Interviewer: The starting design is a 64-residue minibinder against a Cache domain-containing protein from an Oxalobacteraceae bacterium.

Target: MAEEERARHSLRRHITLTTLLIFLASIWALSYYASRMLRVDIGRLLADQQSSTVAYVAAEIDNQLRDRVLALEKVAHSIDRTLLNDPAAMQQWLENQSVVQSMFNSGLVAVSLDGVAVADVPVVAGRRGTNYADNAATHITLTQGKSVIGRPLVGRVLQQPLFNINAPIRDAQGQVIGALFGVINLAKPNFLDRIGERRYMSRSNAWPACPASASRCKRCRS

Starting design: MEKIYFPEGFFSGLSKEELEKFLKEIFSNKKSSQLLYLYLIAKYEPDPEIREIAKELFKKYASQ

How does it sit?

Designer: Its opening loop lies along target residues I149 to P152. Its second helix meets target F163, L186 and L192, with polar contacts to target D62 and D193, and its third rests against target V54 and V57. All structures and outcomes here are computed, with no experiment behind them.

Interviewer: What does S33A+L36I+Y37W+F58W do?

Designer: Binder S33, L36 and Y37 all touch target L186, while binder F58 lies along target V54 to I61. Computed binding goes down, so the start remains the incumbent. No reliable pose emerges; losing serine's hydrogen bonds or crowding the interface with tryptophans could contribute.

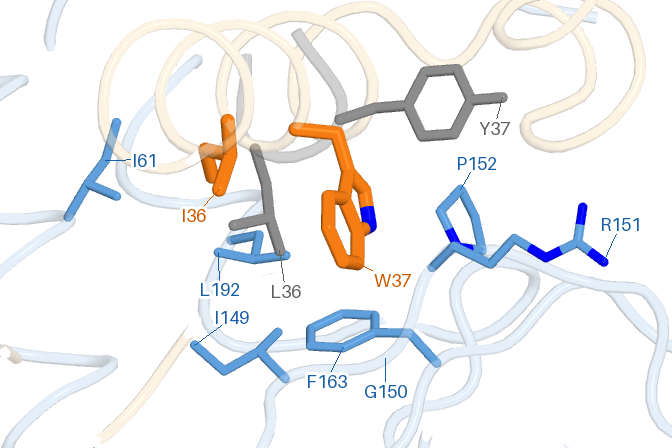
L36I+Y37W near target P152, F163 and L192, with old side chains gray, new ones orange and target residues blue. Dashes in these pictures mark polar contacts in a single prediction; a bond that most other predictions lack is treated as absent in the text.

Interviewer: And I26T+K30E+Y39Q?

Designer: Binder I26 touches target P161, K30 forms a salt bridge with target D193, and Y39 hydrogen-bonds to target D62. The predicted effect is negative. The placement is uncertain, but glutamate would plausibly repel the aspartate that lysine attracts.

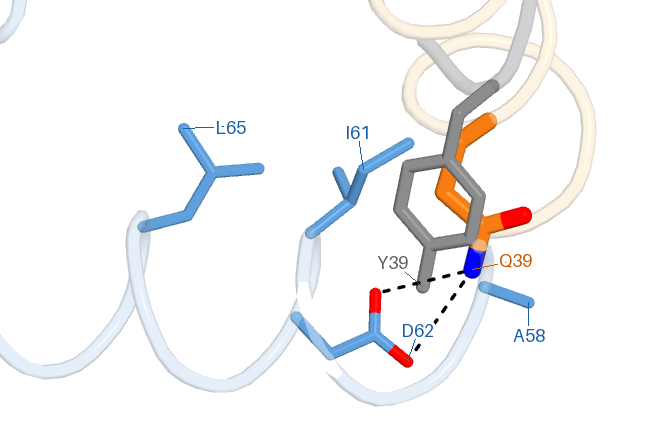
Y39Q beside target A58, I61, D62 and L65.

Interviewer: What about I4L+P7M+N29D?

Designer: Binder I4 touches target I149, P7 meets target A136 and R151, and N29 has no lasting partner. Computed binding falls sharply. With no dependable pose, I can only suggest that removing proline loosens the loop.

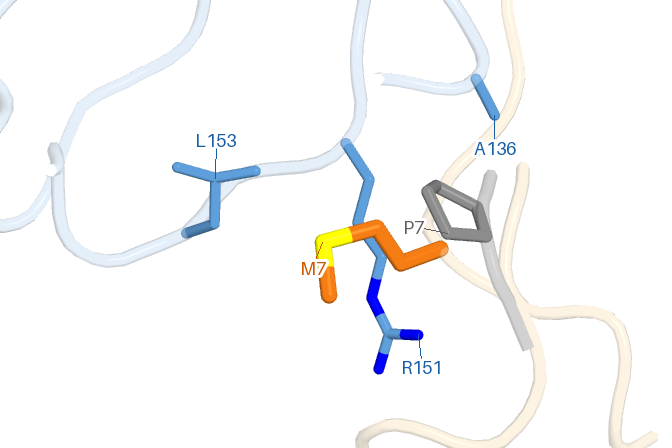
P7M overlaid on the earlier pose, near target A136 and R151.

Interviewer: How does F6Y+L40A+A62V fare?

Designer: Binder F6 and L40 both contact target P152, and A62 sits against target V54 and V57. This variant is predicted to bind worse. Its position is unresolved; alanine may leave a hydrophobic gap, though no edit is tested alone.

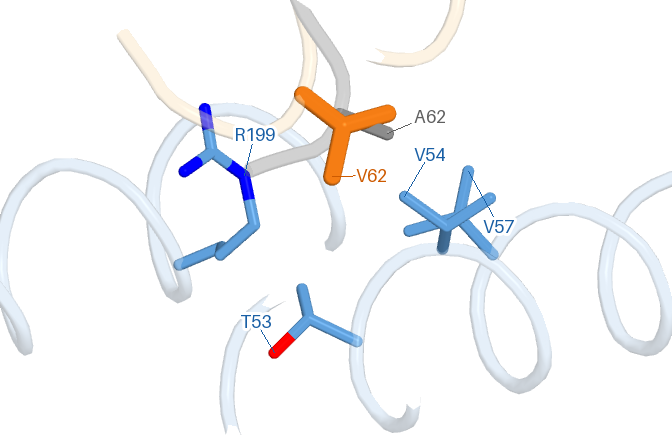
A62V beside target T53, V54 and V57.

Interviewer: And F6S+F27L+S32E?

Designer: Binder F6 covers target G150 to P152, F27 touches target P161 and L186, and S32 hydrogen-bonds to target D193. Computed binding drops, without a trustworthy pose. Losing aromatic surface and putting an acid beside aspartate are both possible costs.

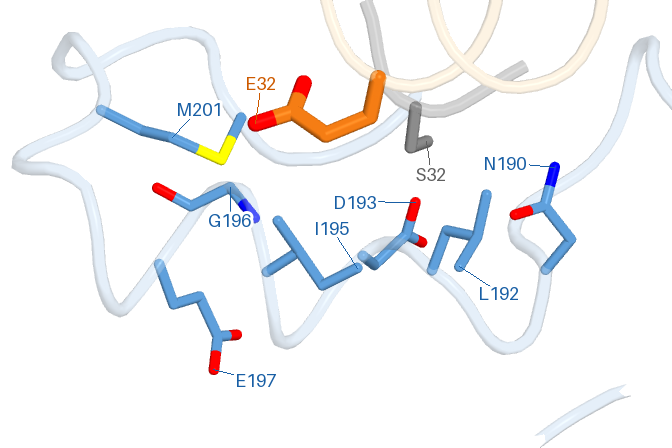
S32E overlaid on the earlier pose, near target L192 and D193.

Interviewer: What comes of F10Y+E25Y+L40M?

Designer: Binder F10 leans on target R151, L40 contacts target P152 and F163, and E25 has no regular partner. The combination is expected to reduce affinity. The geometry is too uncertain to say why.

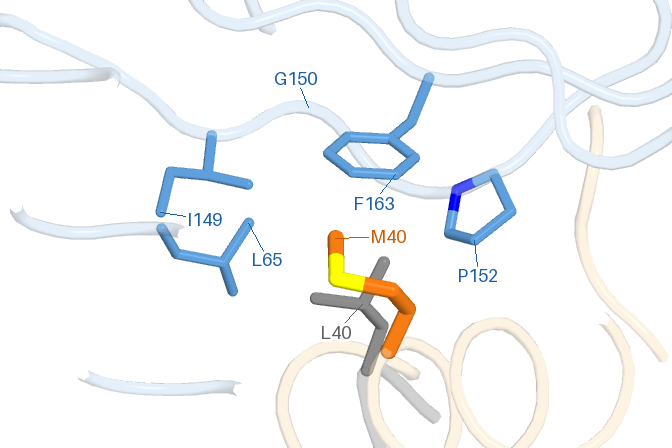
L40M among target L65, P152 and F163.

Interviewer: And E8K+F10W?

Designer: Binder E8 only grazes target R151, the arginine F10 rests on. The modelled interface deteriorates. Tryptophan adds target G150, but the binder shifts and its F6 loses target G150 and R151. The larger ring may displace its neighbour.

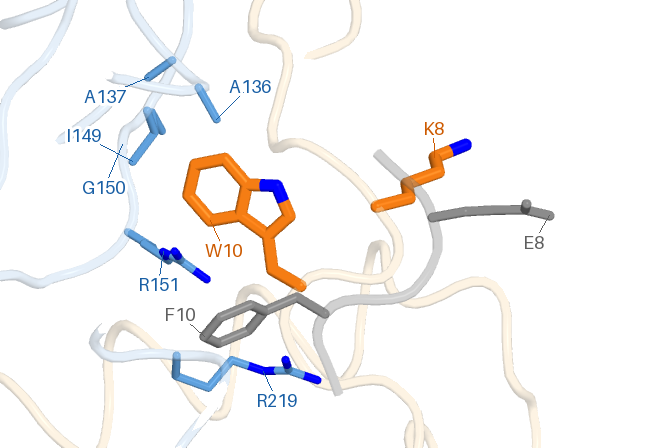
E8K+F10W near target G150 and R151, with the old binder overlaid on the new pose.

Interviewer: What happens with P7D+L40K?

Designer: Binder P7 sits against target A136, and L40 against target P152 and F163. The predicted effect is strongly negative. No clear pose forms, perhaps because both edits put charges against nonpolar surface, where shedding water is costly.

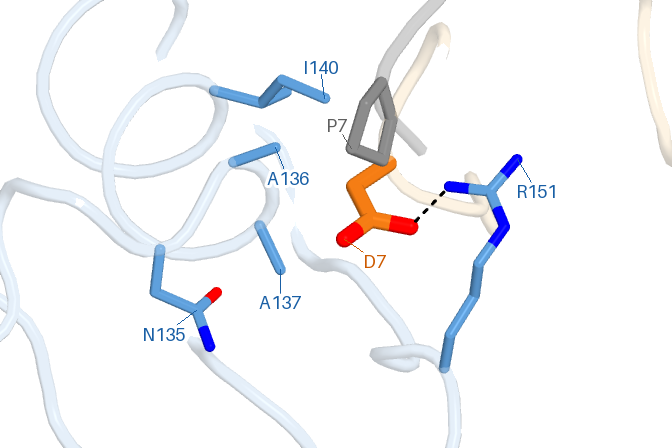
P7D near target A136, A137 and R151.

Interviewer: How about M1G+K3D+A62V+S63T?

Designer: Binder M1 touches target R66 and V69, K3 brushes target S147, A62 meets target V54, V57 and R199, and S63 touches target Q50. Computed binding goes up, making this the incumbent. Binder G1 and D3 have no stable contacts, and T63 keeps target Q50. Binder V62 loses the backbone hydrogen bond to target R199 but adds target T53. Fuller packing may help, although the same valine appears in a losing round.

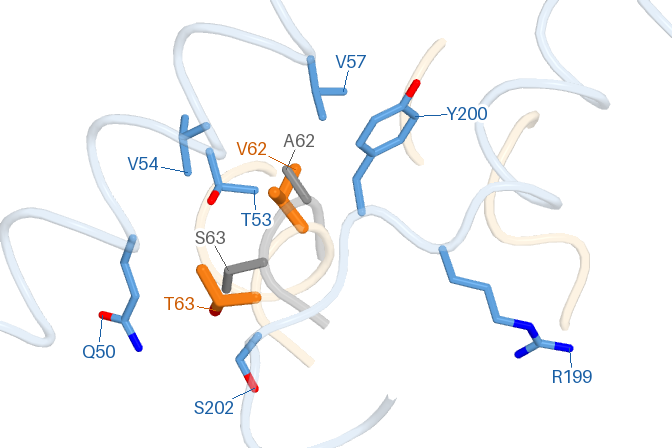
A62V+S63T beside target Q50, T53, V54 and V57.

Interviewer: What does E2D+S32P do from there?

Designer: Binder E2 has no consistent partner, while S32 touches target L192 and hydrogen-bonds to target D193. The design is predicted to bind far worse. Proline lies against target D193 and G196, the pose moves, and binder K30 loses its salt bridge. Proline cannot replace serine's hydroxyl, which probably helps hold this spot.

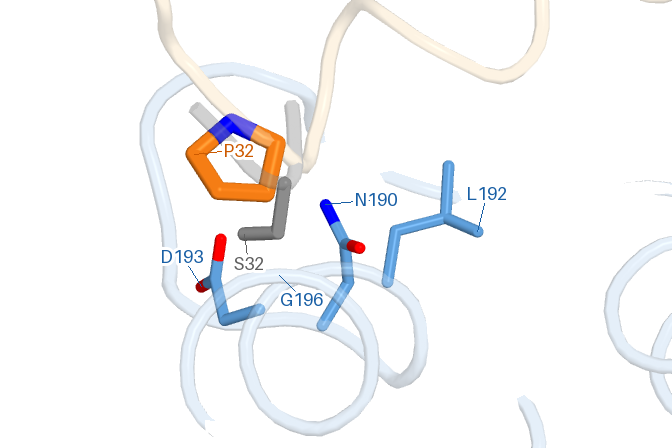
S32P near target L192, D193 and G196.

Interviewer: And Y5N+G9D+T63N?

Designer: In the incumbent, Y5 lacks a steady partner, G9 skims target R151, and T63 touches target Q50. The modelled interface improves, and these edits carry forward. Binder N5 touches target K146 and pairs backbone to backbone with target S147 and I149, its side chain also bonding to the former's backbone. Binder D9's backbone bonds to target R151, and N63 keeps target Q50. Closer, strand-like pairing of the loop is a plausible explanation.

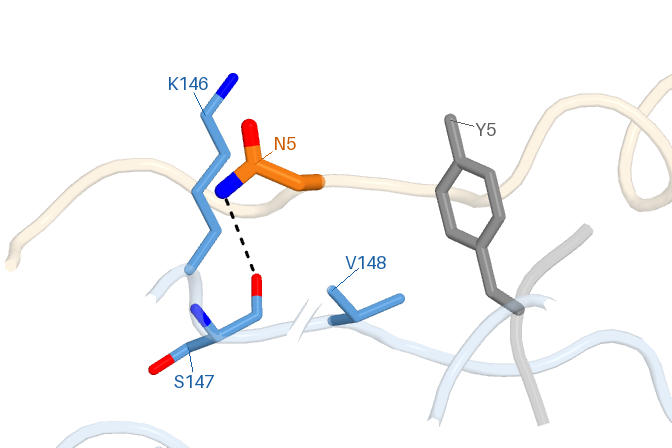
Y5N beside target K146, S147 and V148, with the old binder overlaid on the new pose.

Interviewer: What about G1R+K30H+L36F+Q64I?

Designer: Binder G1's backbone now bonds to target E73, K30 pairs with target D193, L36 contacts target L65, F163 and L192, and Q64 grazes target R199. Computed binding declines. Binder F36 keeps leucine's partners and I64 has none, while H30 loses the salt bridge and R1 approaches target R66. Poorer charge matching may be responsible.

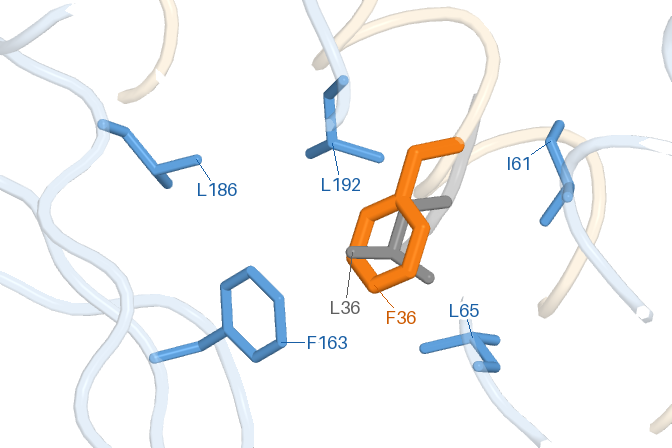
L36F among target L65, F163 and L192.

Interviewer: How does E2L+I26P+F27L+F58M fare?

Designer: Binder E2 and I26 make only glancing contacts, F27 touches target P152 and L186, and F58 spans target V54, V57, A58 and I61. These edits are expected to reduce affinity. Binder L2 gains packing around target V69, but P26 has no firm contact, L27 loses target L186, and M58 loses target A58 and I61. The rings seem to cover more surface, and proline may strain the first helix.

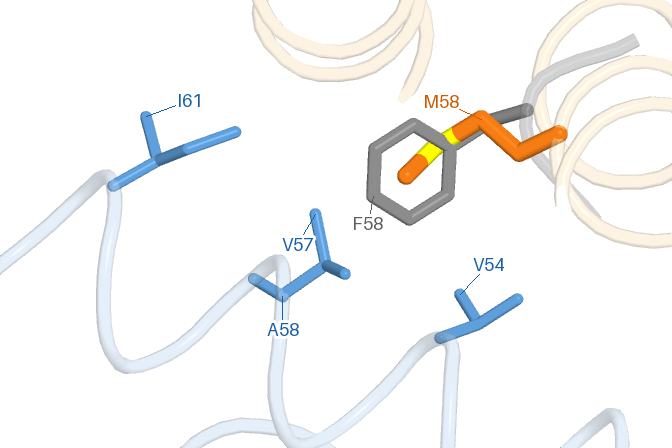
F58M beside target V54, V57, A58 and I61.

Interviewer: And P7V+F10E+Y39M?

Designer: Binder P7 nestles against target A136, A137, V148 and G150, F10 covers target I149 to P152, and Y39 bonds to target D62. The modelled interface deteriorates badly. The binder shifts, its V7 and E10 largely disengage, and its N5 loses hydrogen bonds. Binder M39 retains packing without tyrosine's hydrogen bond. The loop's pairing may depend on the proline and phenylalanine seating it.

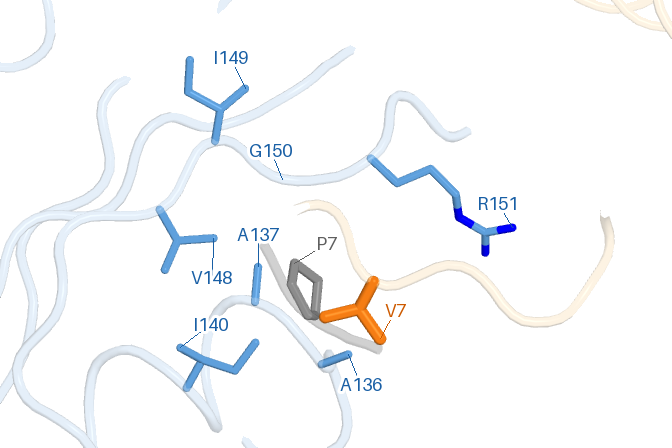
P7V near target A136, A137, V148 and G150.

Interviewer: What follows from G1N+L40M?

Designer: Binder G1 bonds to target E73, and L40 now rests on target L65. Computed binding goes down. In a shifted pose, binder N1 bonds to target D134 and M40 reaches target I149, P152 and F163, while binder I4 and N5 lose contacts. The gains apparently come at the loop's expense.

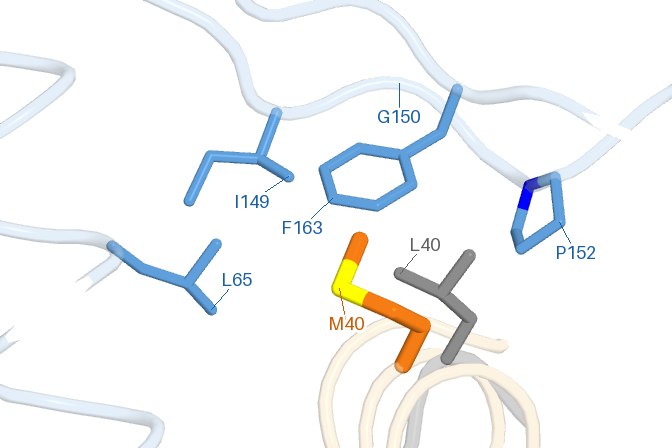
L40M near target L65, I149 and F163, with the old binder overlaid on the new pose.

Interviewer: And I4D+Y39L+L40Y+N63W?

Designer: Binder I4 touches target I149, Y39 meets target A58, I61 and D62, L40 touches target L65, and N63 touches target Q50. The variant is predicted to bind much worse and cannot be placed reliably. Charge against isoleucine, a missing hydrogen bond and added bulk are all candidate causes.

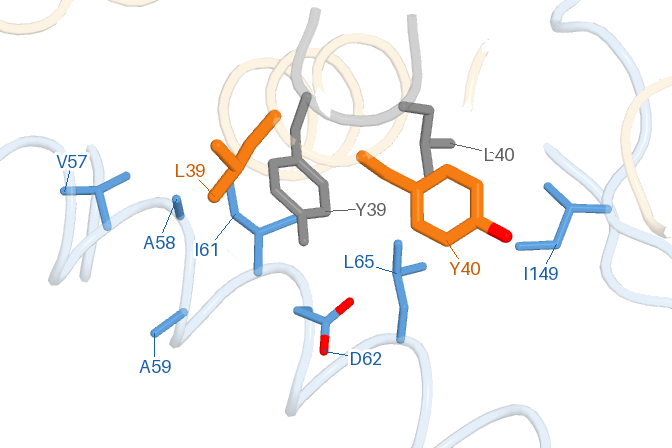
Y39L+L40Y overlaid on the earlier pose, near target I61, D62 and L65.

Interviewer: What does E2D+I4L do?

Designer: Binder E2 brushes target R66, and I4 contacts target I149. The predicted effect is positive, giving a new incumbent. Leucine keeps target I149 and adds target R66, which also hydrogen-bonds to binder Y44 and the backbone of binder D2. Engaging that arginine may explain the gain. Each edit appears earlier in a heavy loss, suggesting that companion edits or the surrounding sequence matter.

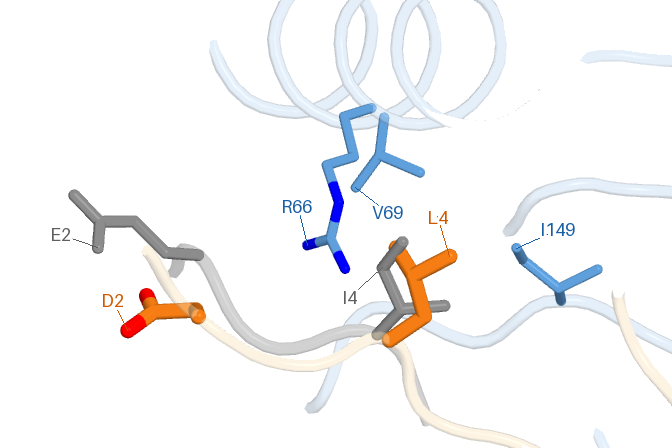
E2D+I4L near target R66, V69 and I149.

Interviewer: Which design is best overall?

Designer: This incumbent, which is predicted to bind far better than the start. It carries M1G+E2D+K3D+I4L+Y5N+G9D+A62V+S63N.

Final design: GDDLNFPEDFFSGLSKEELEKFLKEIFSNKKSSQLLYLYLIAKYEPDPEIREIAKELFKKYVNQ

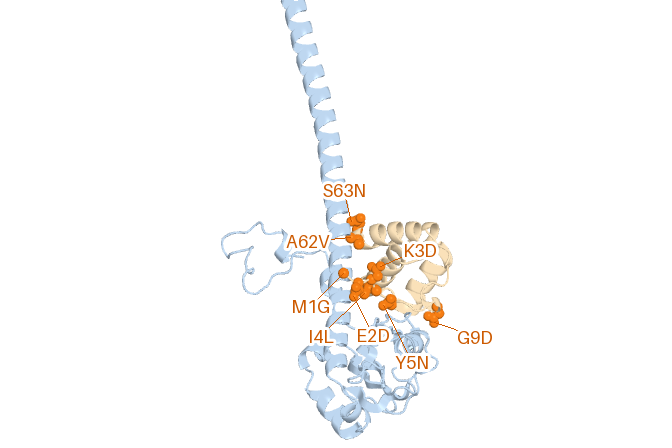
The final complex, with the target pale blue, the binder pale orange and changed side chains as orange spheres.

Interviewer: What does this target want from a binder?

Designer: The predictions favor a loop paired along target S147 to R151, with a hydrogen-bonding asparagine at binder position 5, proline at 7 and phenylalanine at 10, plus leucine at 4 bridging target I149 and R66. They favor hydrophobic cover from the helices: binder F27 on target P152 and L186, leucines 36 and 40 by target L65, and binder F58 and V62 along target V54 and V57. Around that, binder K30 and S32 suit target D193, binder S33 offers a hydroxyl near target N190, and binder Y39 and K43 suit target D62.

They disfavor sets of edits that replace binder P7, F10 or L40, shrink the contacting aromatics, put charge on nonpolar patches or remove the polar partners of those aspartates. Because every round combines edits, each single-position preference remains an inference.